# Tuning a minibinder against SigA2

The target is RNA polymerase sigma factor SigA2 from Synechococcales.

Target sequence, possibly a single domain: MLAGEEELPSEKVEVDCMKGDLRTLLEKLPELQGRVLRMRYGIDGGEPMNLTGIGRILDISRDRVRNLERHGLNGLRQLSETVEAYAAC

Starting binder sequence: SDEDEDEDEDEEENKRNRKILGEVISNLSGKLAKRIAKRIKAKAAAKRRAKVSKRGAKKLAKKIVKEGLFNLMGELDKYGERLALARQ

In silico complex, binder last:
């Protein structure tokens, strides 16, 4: 019978799945790259930070933070292209 | 005040980084849309859902590129909460 049609996933479930996928990819990055991205974009629930603030917390130069962000984003892009589904959505 | 204190010297790099982040969001949205479409038997509904998801991902990517600091998870949460409340 047709009960399955009314069980379509909500868009909240879609968002939760996307957030889970993103966090999984971040965990696959080198530690500092993942930390910089989480702080830069507010991934852990805090406010997004600028490069100067991140550098102050990590005790590294702003240029070093910029490079970590760049390499982290390139890694995320590569992972997002190659990793299959890993959330049981 | 504004959040542009890293502004000029990093502006090209910020733009490139945000473009890459937009590509990541688009890739994740595309993979998610395929998973959801496989669960939806009605082709028209599946196609409509994929179109909405793709449009939403493009809009988010453009916002990331245009704005400096962006609270990605917060924007995703707001979208999900609005939908959950509407389903009640």
């Amino acid at each position: 019978m047709l009960a399955g049609e009314e069980e379509l996933p909500s868009e909240k479930v879609e968002v939760d799945c996307m957030k889970g996928d993103l966090r999984t990819l971040l965990e696959k990055l080198p530690e500092l790259q993942g930390r910089v991205l989480r702080m830069r974009y507010g991934i852990d629930g805090g406010e997004p930070m600028n490069l100067t603030g991140i550098g102050r917390i990590l005790d590294i130069s702003r240029d070093r933070v910029r490079n970590l962000e760049r390499h982290g984003l390139n890694g995320l892009r590569q992972l997002s292209e190659t990793v299959e589904a890993y959330a049981a959505c | 005040s504004d959040e542009d204190e890293d502004e000029d010297e990093d502006e090209e790099e910020n733009k490139r980084n945000r473009k890459i982040l937009g590509e990541v969001i688009s890739n994740l949205s595309g993979k998610l849309a395929k998973r959801i479409a496989k669960r939806i038997k009605a082709k028209a509904a599946a196609k409509r859902r994929a179109k909405v998801s793709k449009r939403g991902a493009k809009k988010l990517a453009k916002k990331i590129v245009k704005e400096g600091l962006f609270n990605l998870m917060g924007e995703l949460d707001k979208y999900g909460e609005r939908l959950a409340l509407a389903r009640q």

Every structure here is computed rather than measured, so read each binding outcome as a prediction.

## 1. Glu9Gln + Leu21Glu

Does Glu9Gln + Leu21Glu weaken binding relative to the starting design, our first parent?

Result: Yes, predicted binding is far weaker. In the parent's first helix, Leu21 rests against target Tyr41 and Leu73, while Glu9 has no steady partner. Placing a carboxylate against that hydrophobic patch is a likely cost, but the variant cannot be positioned reliably, so its contacts are unknown. The parent stays.

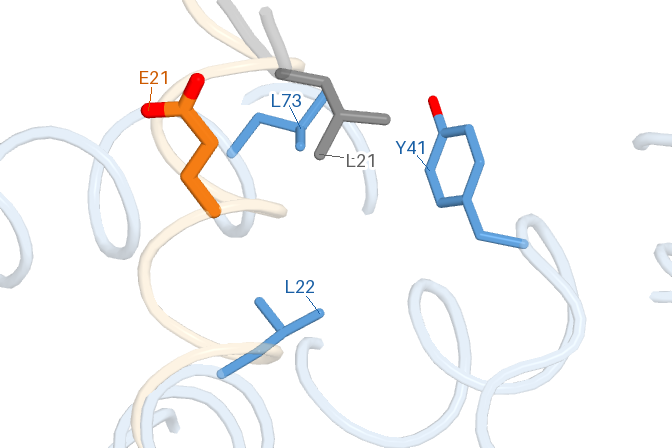
Leu21Glu is laid onto the parent's pose, with the old side chain gray, the new one orange, and target Leu22, Tyr41 and Leu73 blue. Dashes in these pictures mark polar contacts in a single prediction; only those that persist from model to model count as bonds in the text.

## 2. Glu13Met + Asn14His

Which way does Glu13Met + Asn14His shift affinity?

Result: Neither way; predicted affinity is about unchanged. In helix 1, methionine preserves Glu13's packing against target Arg66 but gives up its salt bridge to target Arg70. His14 only grazes target Arg40, where asparagine makes a hydrogen bond. Binder Leu32 gains contact with target Met18, so added packing may offset the polar losses. Neither substitution is kept.

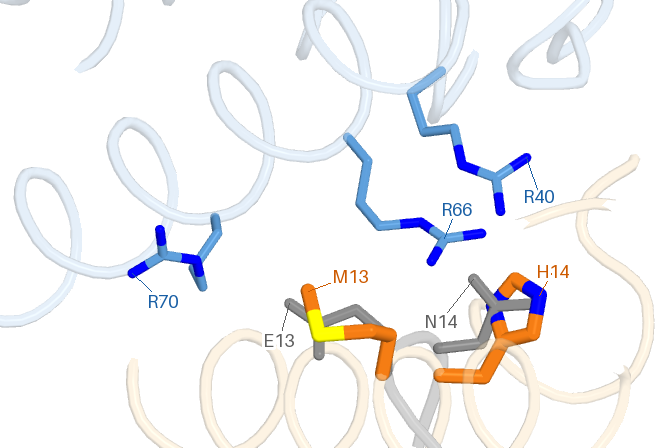
Glu13Met + Asn14His is shown with target Arg40, Arg66 and Arg70.

## 3. Arg16Lys + Glu23Pro

Does Arg16Lys + Glu23Pro hurt binding?

Result: Yes, it is predicted to hurt badly. The parent's Glu23 lies against target Arg77 and pairs with its charge. Proline removes that acid and, lacking a backbone NH, may distort helix 1. Lysine retains the positive charge of binder Arg16, which sits near target Arg70. Proline is the likelier culprit, although there is no trustworthy model of the complex to check. We keep the parent.

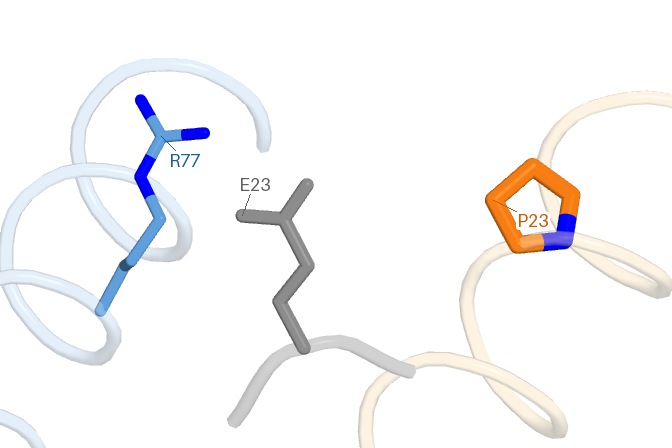
Glu23Pro is laid onto the parent's pose beside target Arg77.

## 4. Glu13Trp + Phe70Lys

Is binding weaker with Glu13Trp + Phe70Lys?

Result: Yes, it is predicted to be weaker. Tryptophan puts a bulky ring where binder Glu13 meets target Arg66 and Arg70. Lysine adds charge to a binder loop where Phe70 brushes target Tyr41 and Pro48. Variant 2 tolerates losing Glu13's charge, so the bulk or the loop change may matter more, but this variant's placement is uncertain. The parent stands.

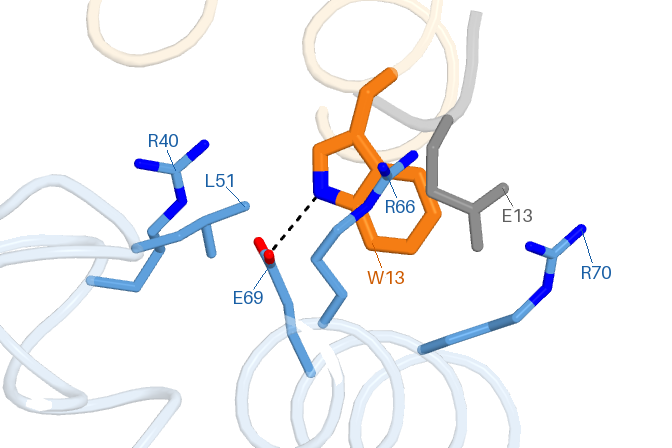
Glu13Trp is shown with target Arg40, Leu51, Arg66, Glu69 and Arg70.

## 5. Ser29Ala + Lys59Gly

In which direction does Ser29Ala + Lys59Gly move affinity?

Result: Upward; predicted affinity rises greatly. In helix 1, Ser29 hardly reaches target Met18, whereas alanine settles against it. A nonpolar, helix-favoring residue plausibly suits that sulfur-containing, greasy neighbor better than a hydroxyl does. Position 59, in helix 2, has no steady target contact before or after.

Elsewhere, binder Tyr79 also meets target Met18, and binder Glu9 engages target Arg40 and Leu51, while binder Asp6 and Asp10 each lose a salt bridge. We cannot divide the credit, and both substitutions pass into the new parent.

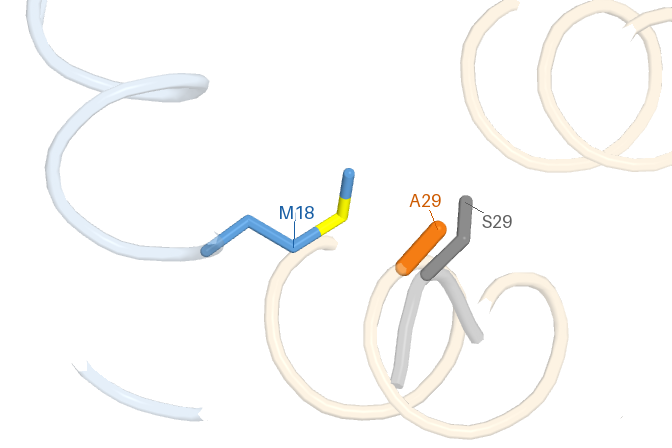
Ser29Ala is shown with target Met18.

## 6. Glu3Asp + Lys31Glu

Does binding suffer with Glu3Asp + Lys31Glu?

Result: Yes, predicted binding suffers greatly. Lys31, in helix 1, hydrogen-bonds to the target backbone at Ser80 and Val83. A glutamate side chain cannot donate to backbone carbonyls, and Glu31 merely leans on Val83. The binder shifts, and its Arg49 loses links to target Pro9 and Glu14. Binder position 3 has no steady contact either way, which suggests that the charge reversal is responsible. Both changes are dropped.

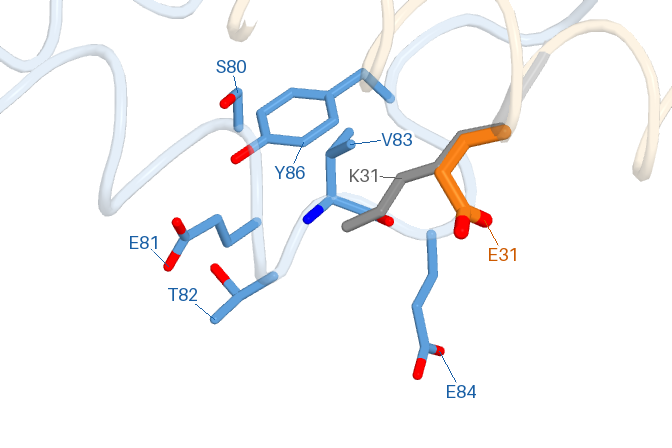
Lys31Glu is shown with target Ser80, Val83 and their neighbors.

## 7. Glu23Tyr + Asp77Tyr

Does Glu23Tyr + Asp77Tyr weaken binding?

Result: Yes, the predicted loss is large. Binder Glu23 gives up its salt bridge to target Arg77, though tyrosine packs there and hydrogen-bonds to target Glu81. In helix 3, Asp77's salt bridge to target Lys19 disappears, and Tyr77 finds no partner. The binder also moves. Neutral rings apparently cannot replace both charge pairs, and the parent remains.

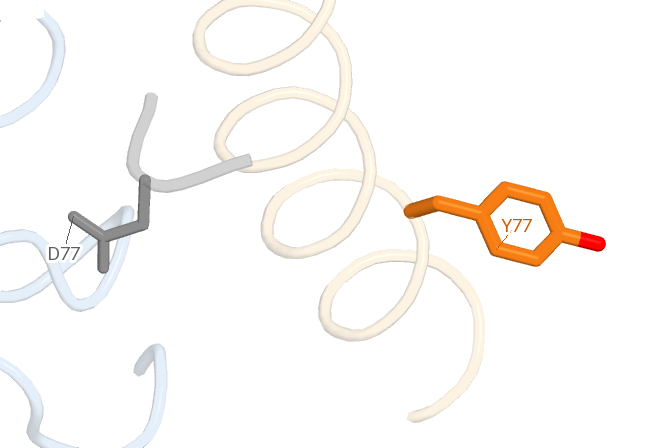
Asp77Tyr is shown with the parent laid onto the new pose and no target residue close enough to draw.

## 8. Ser1Asn + Gly56Leu

Which way would you expect Ser1Asn + Gly56Leu to shift affinity?

Result: Upward; computed affinity rises greatly. Neither position, at the binder's N-terminus and in helix 2, steadily touches the target before or after. Elsewhere, binder Asp10 gains salt bridges to target Arg62 and Arg66, and binder Asn17 packs against target Glu69, while binder Glu9 and Asn14 release target Arg40.

These exchanges do not clearly explain the gain. Leucine favors helices more than glycine does and may steady the fold, but that is conjecture. This variant becomes the parent.

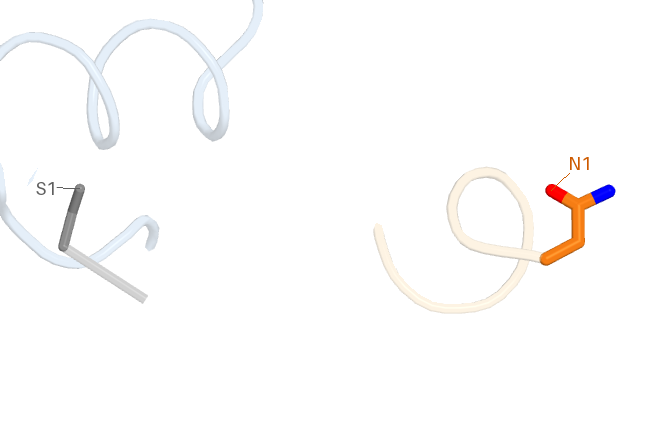
Ser1Asn is shown with the previous parent laid onto the new pose and no target residue within drawing range.

## 9. Asp6His + Leu83Val

Does Asp6His + Leu83Val hurt binding?

Result: Yes, modeled binding is much worse. In helix 1, histidine loses Asp6's glancing contact with target Arg62, and nearby binder Asp10 loses its bridges to target Arg62 and Arg66. In helix 3, valine still meets target Glu11, as leucine does. Less negative charge near the arginines, or valine's poorer fit in a helix, could be the cost. We keep the parent.

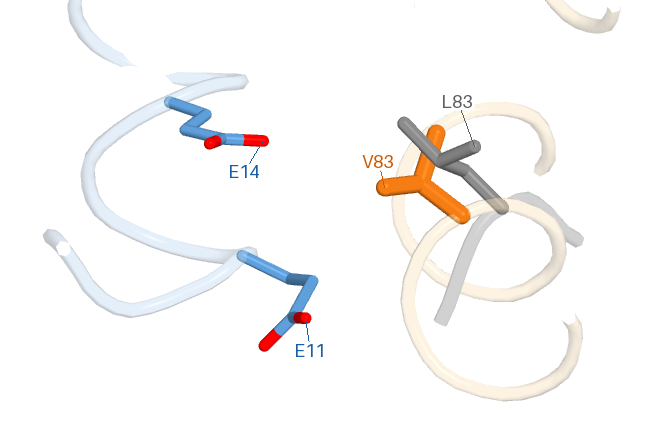
Leu83Val is shown with target Glu11 and Glu14.

## 10. Arg18Val + Phe70Leu

Will Arg18Val + Phe70Leu weaken binding?

Result: Yes, it is predicted to weaken sharply. Valine removes binder Arg18's positive charge from beside target Arg40, which looks helpful, and Leu70 keeps the loop against target Tyr41. However, binder Asn17, Ile20 and Leu21 lose packing against target Arg70, Asn74 and Leu73, respectively. Helix 1 may be seated less well, though the substituted residues' own contacts do not explain why. The parent stays.

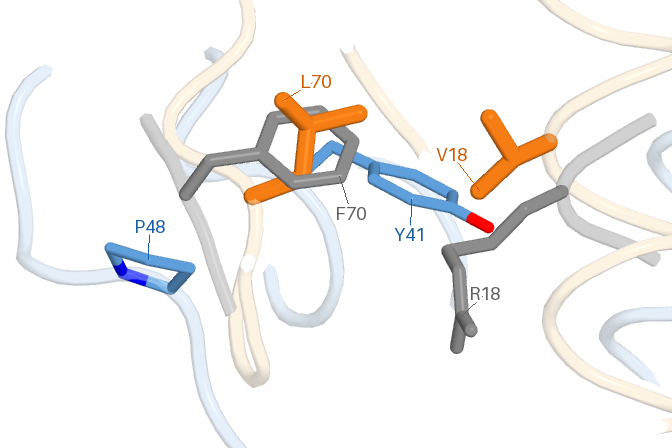
Arg18Val + Phe70Leu is shown with target Tyr41 and Pro48.

## 11. Asn14Asp + Asp77Trp

In which direction does Asn14Asp + Asp77Trp shift affinity?

Result: Downward; predicted affinity drops steeply. Binder Asn14 only skims target Leu51 and Arg66, whereas aspartate forms a salt bridge with target Arg40. Tryptophan, however, forfeits binder Asp77's bridge to target Lys19 without finding a new contact, and the binder repositions. As in variant 7, losing that bridge may outweigh a local gain. Neither substitution is retained.

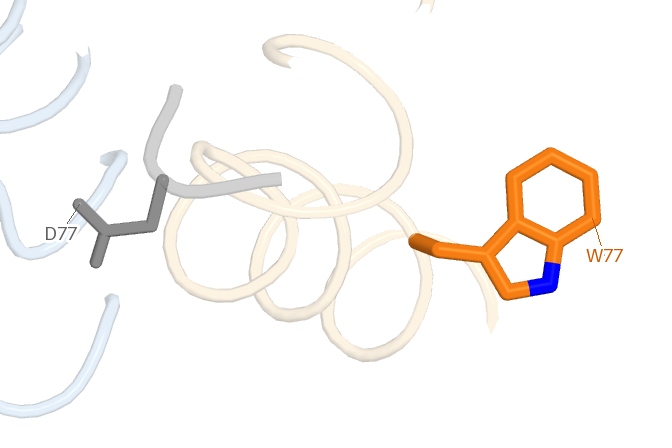
Asp77Trp is shown with the parent overlaid on the new pose and no target residue near enough to include.

## 12. Leu76Asn + Arg87Ala

Does Leu76Asn + Arg87Ala harm binding?

Result: Yes, the predicted harm is large. In helix 3, Leu76 lies against target Met18 and Lys19, and near the binder's C-terminus Arg87 pairs with target Glu11. Neither the polar asparagine nor the short alanine holds a target contact, and the pose changes. Hydrophobic packing and a charge pair vanish together, so either loss could matter. The parent stands.

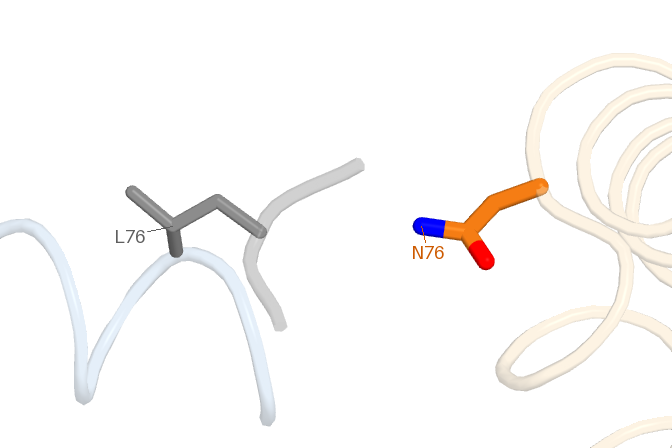
Leu76Asn is shown with the parent laid onto the new pose and no target residue close enough to draw.

## 13. Phe70Ile + Asp77Arg

Is binding weakened by Phe70Ile + Asp77Arg?

Result: Yes, computed binding is far weaker. Isoleucine only brushes target Tyr41 and Pro48, whereas the parent's Phe70 ring packs against Tyr41. Binder Arg77 cannot form a salt bridge with target Lys19 and just grazes target Val15. Removing the acid from beside target Asp16 evidently does not compensate. Both substitutions may contribute, and both are discarded.

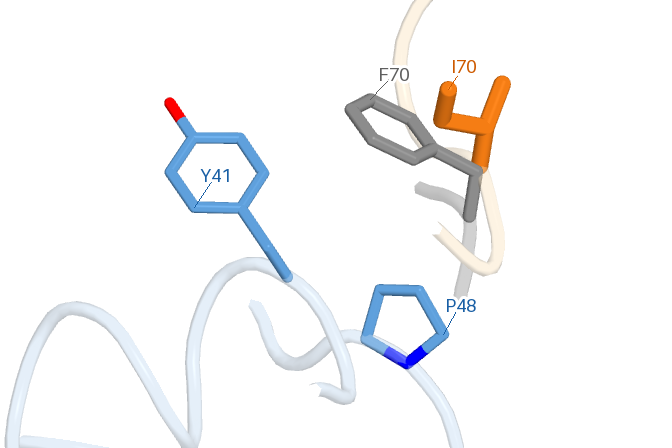
Phe70Ile is shown with target Tyr41 and Pro48.

## 14. Arg35Lys + Tyr79Leu

Which way does Arg35Lys + Tyr79Leu move affinity?

Result: Downward; expected affinity falls greatly. Arg35, in helix 1, packs against target Glu14 and forms a salt bridge with it. Lysine carries the same charge but instead hydrogen-bonds to the backbone of target Cys89, suggesting that arginine's reach and broad tip matter. In helix 3, Tyr79 lightly touches target Val15 and Met18, and leucine keeps only the latter. The parent is retained.

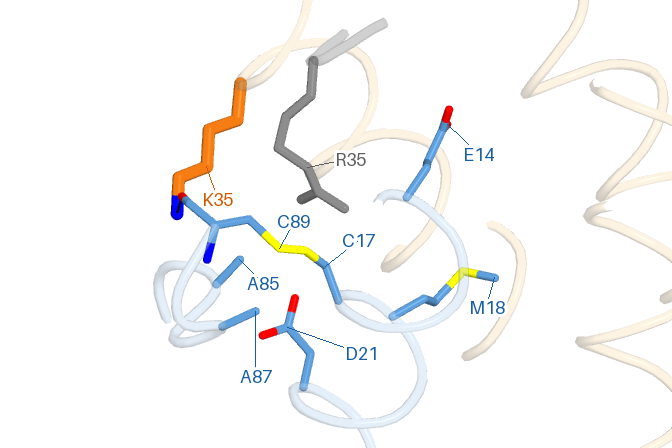
Arg35Lys is shown with target residues including Glu14, Met18, Asp21 and Cys89.

## 15. Glu13Ala + Leu72Tyr

Does Glu13Ala + Leu72Tyr hurt binding?

Result: Yes, it is predicted to hurt severely. In helix 3, Leu72 nestles against target Leu22 and Ile43 and makes a backbone-to-backbone hydrogen bond with target Tyr41. Tyrosine leaves only a faint touch on Tyr41, and the binder shifts, perhaps because the ring is too large. Alanine also loses binder Glu13's packing and salt bridge with target Arg66, so the blame may be shared. We keep the parent.

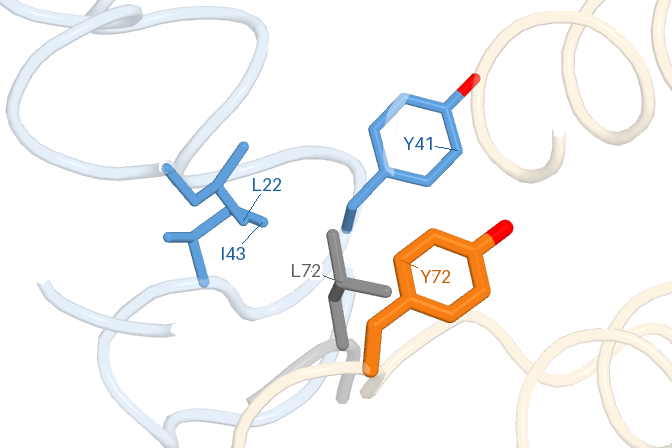
Leu72Tyr is shown with target Leu22, Tyr41 and Ile43.

## 16. Leu21Tyr + Asn71Ser

Does Leu21Tyr + Asn71Ser weaken binding?

Result: Yes, predicted binding is much weaker. Binder Tyr21 still meets target Tyr41 and Leu73, but the shorter Ser71 loses the loop's hydrogen bonds to the backbone of target Gly42 and Gly46. The binder moves, and its Arg35 releases target Glu14. Extra bulk in the helix, lost reach in the loop, or both may be responsible. The parent stays.

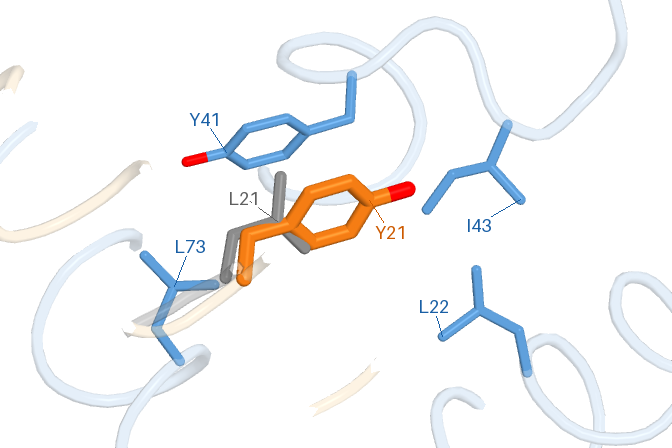
Leu21Tyr is shown with target Leu22, Tyr41, Ile43 and Leu73.

## What does this target want?

The best design is variant 8, which carries Ser1Asn + Ser29Ala + Gly56Leu + Lys59Gly and is predicted to bind far better than the start.

Final sequence: NDEDEDEDEDEEENKRNRKILGEVISNLAGKLAKRIAKRIKAKAAAKRRAKVSKRLAKGLAKKIVKEGLFNLMGELDKYGERLALARQ

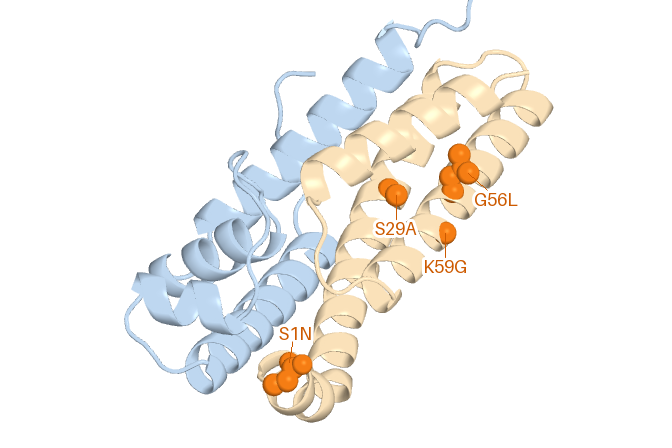
The final complex shows the target in pale blue and the binder in pale orange, with side chains that differ from the start as orange spheres.

The predictions favor a hydrophobic center built largely from aliphatic side chains. Binder Ile20, Leu21 and Val24 cover the surface around target Leu73 and Leu76, while binder Leu28, Leu32, Leu72, Met73 and Leu76 cover target Met18, Leu22 and Ile43. In the binder's loop, they favor an aromatic Phe70 against target Tyr41 and an Asn71 amide that reaches the target backbone.

Around that center, the models favor matched charges: binder Asp10 and Glu13 by target Arg66, binder Glu23 by target Arg77, and binder Asp77 by target Lys19. Binder arginines 35, 39, 49 and 87 face the target's acidic Glu11 and Glu14, and binder Lys31 donates hydrogen bonds to the target backbone.

The predictions disfavor variants with proline in helix 1, polar or aromatic replacements for interface leucines, or replacements for binder Lys31, Arg35, Phe70 or Asp77. Every substitution arrives with a partner, so these preferences remain inferences. Finally, none of the four retained substitutions makes a substantial target contact in the final model, not even Ala29. The predictions thus favor preserving the contacting side chains while exploring the scaffold around them.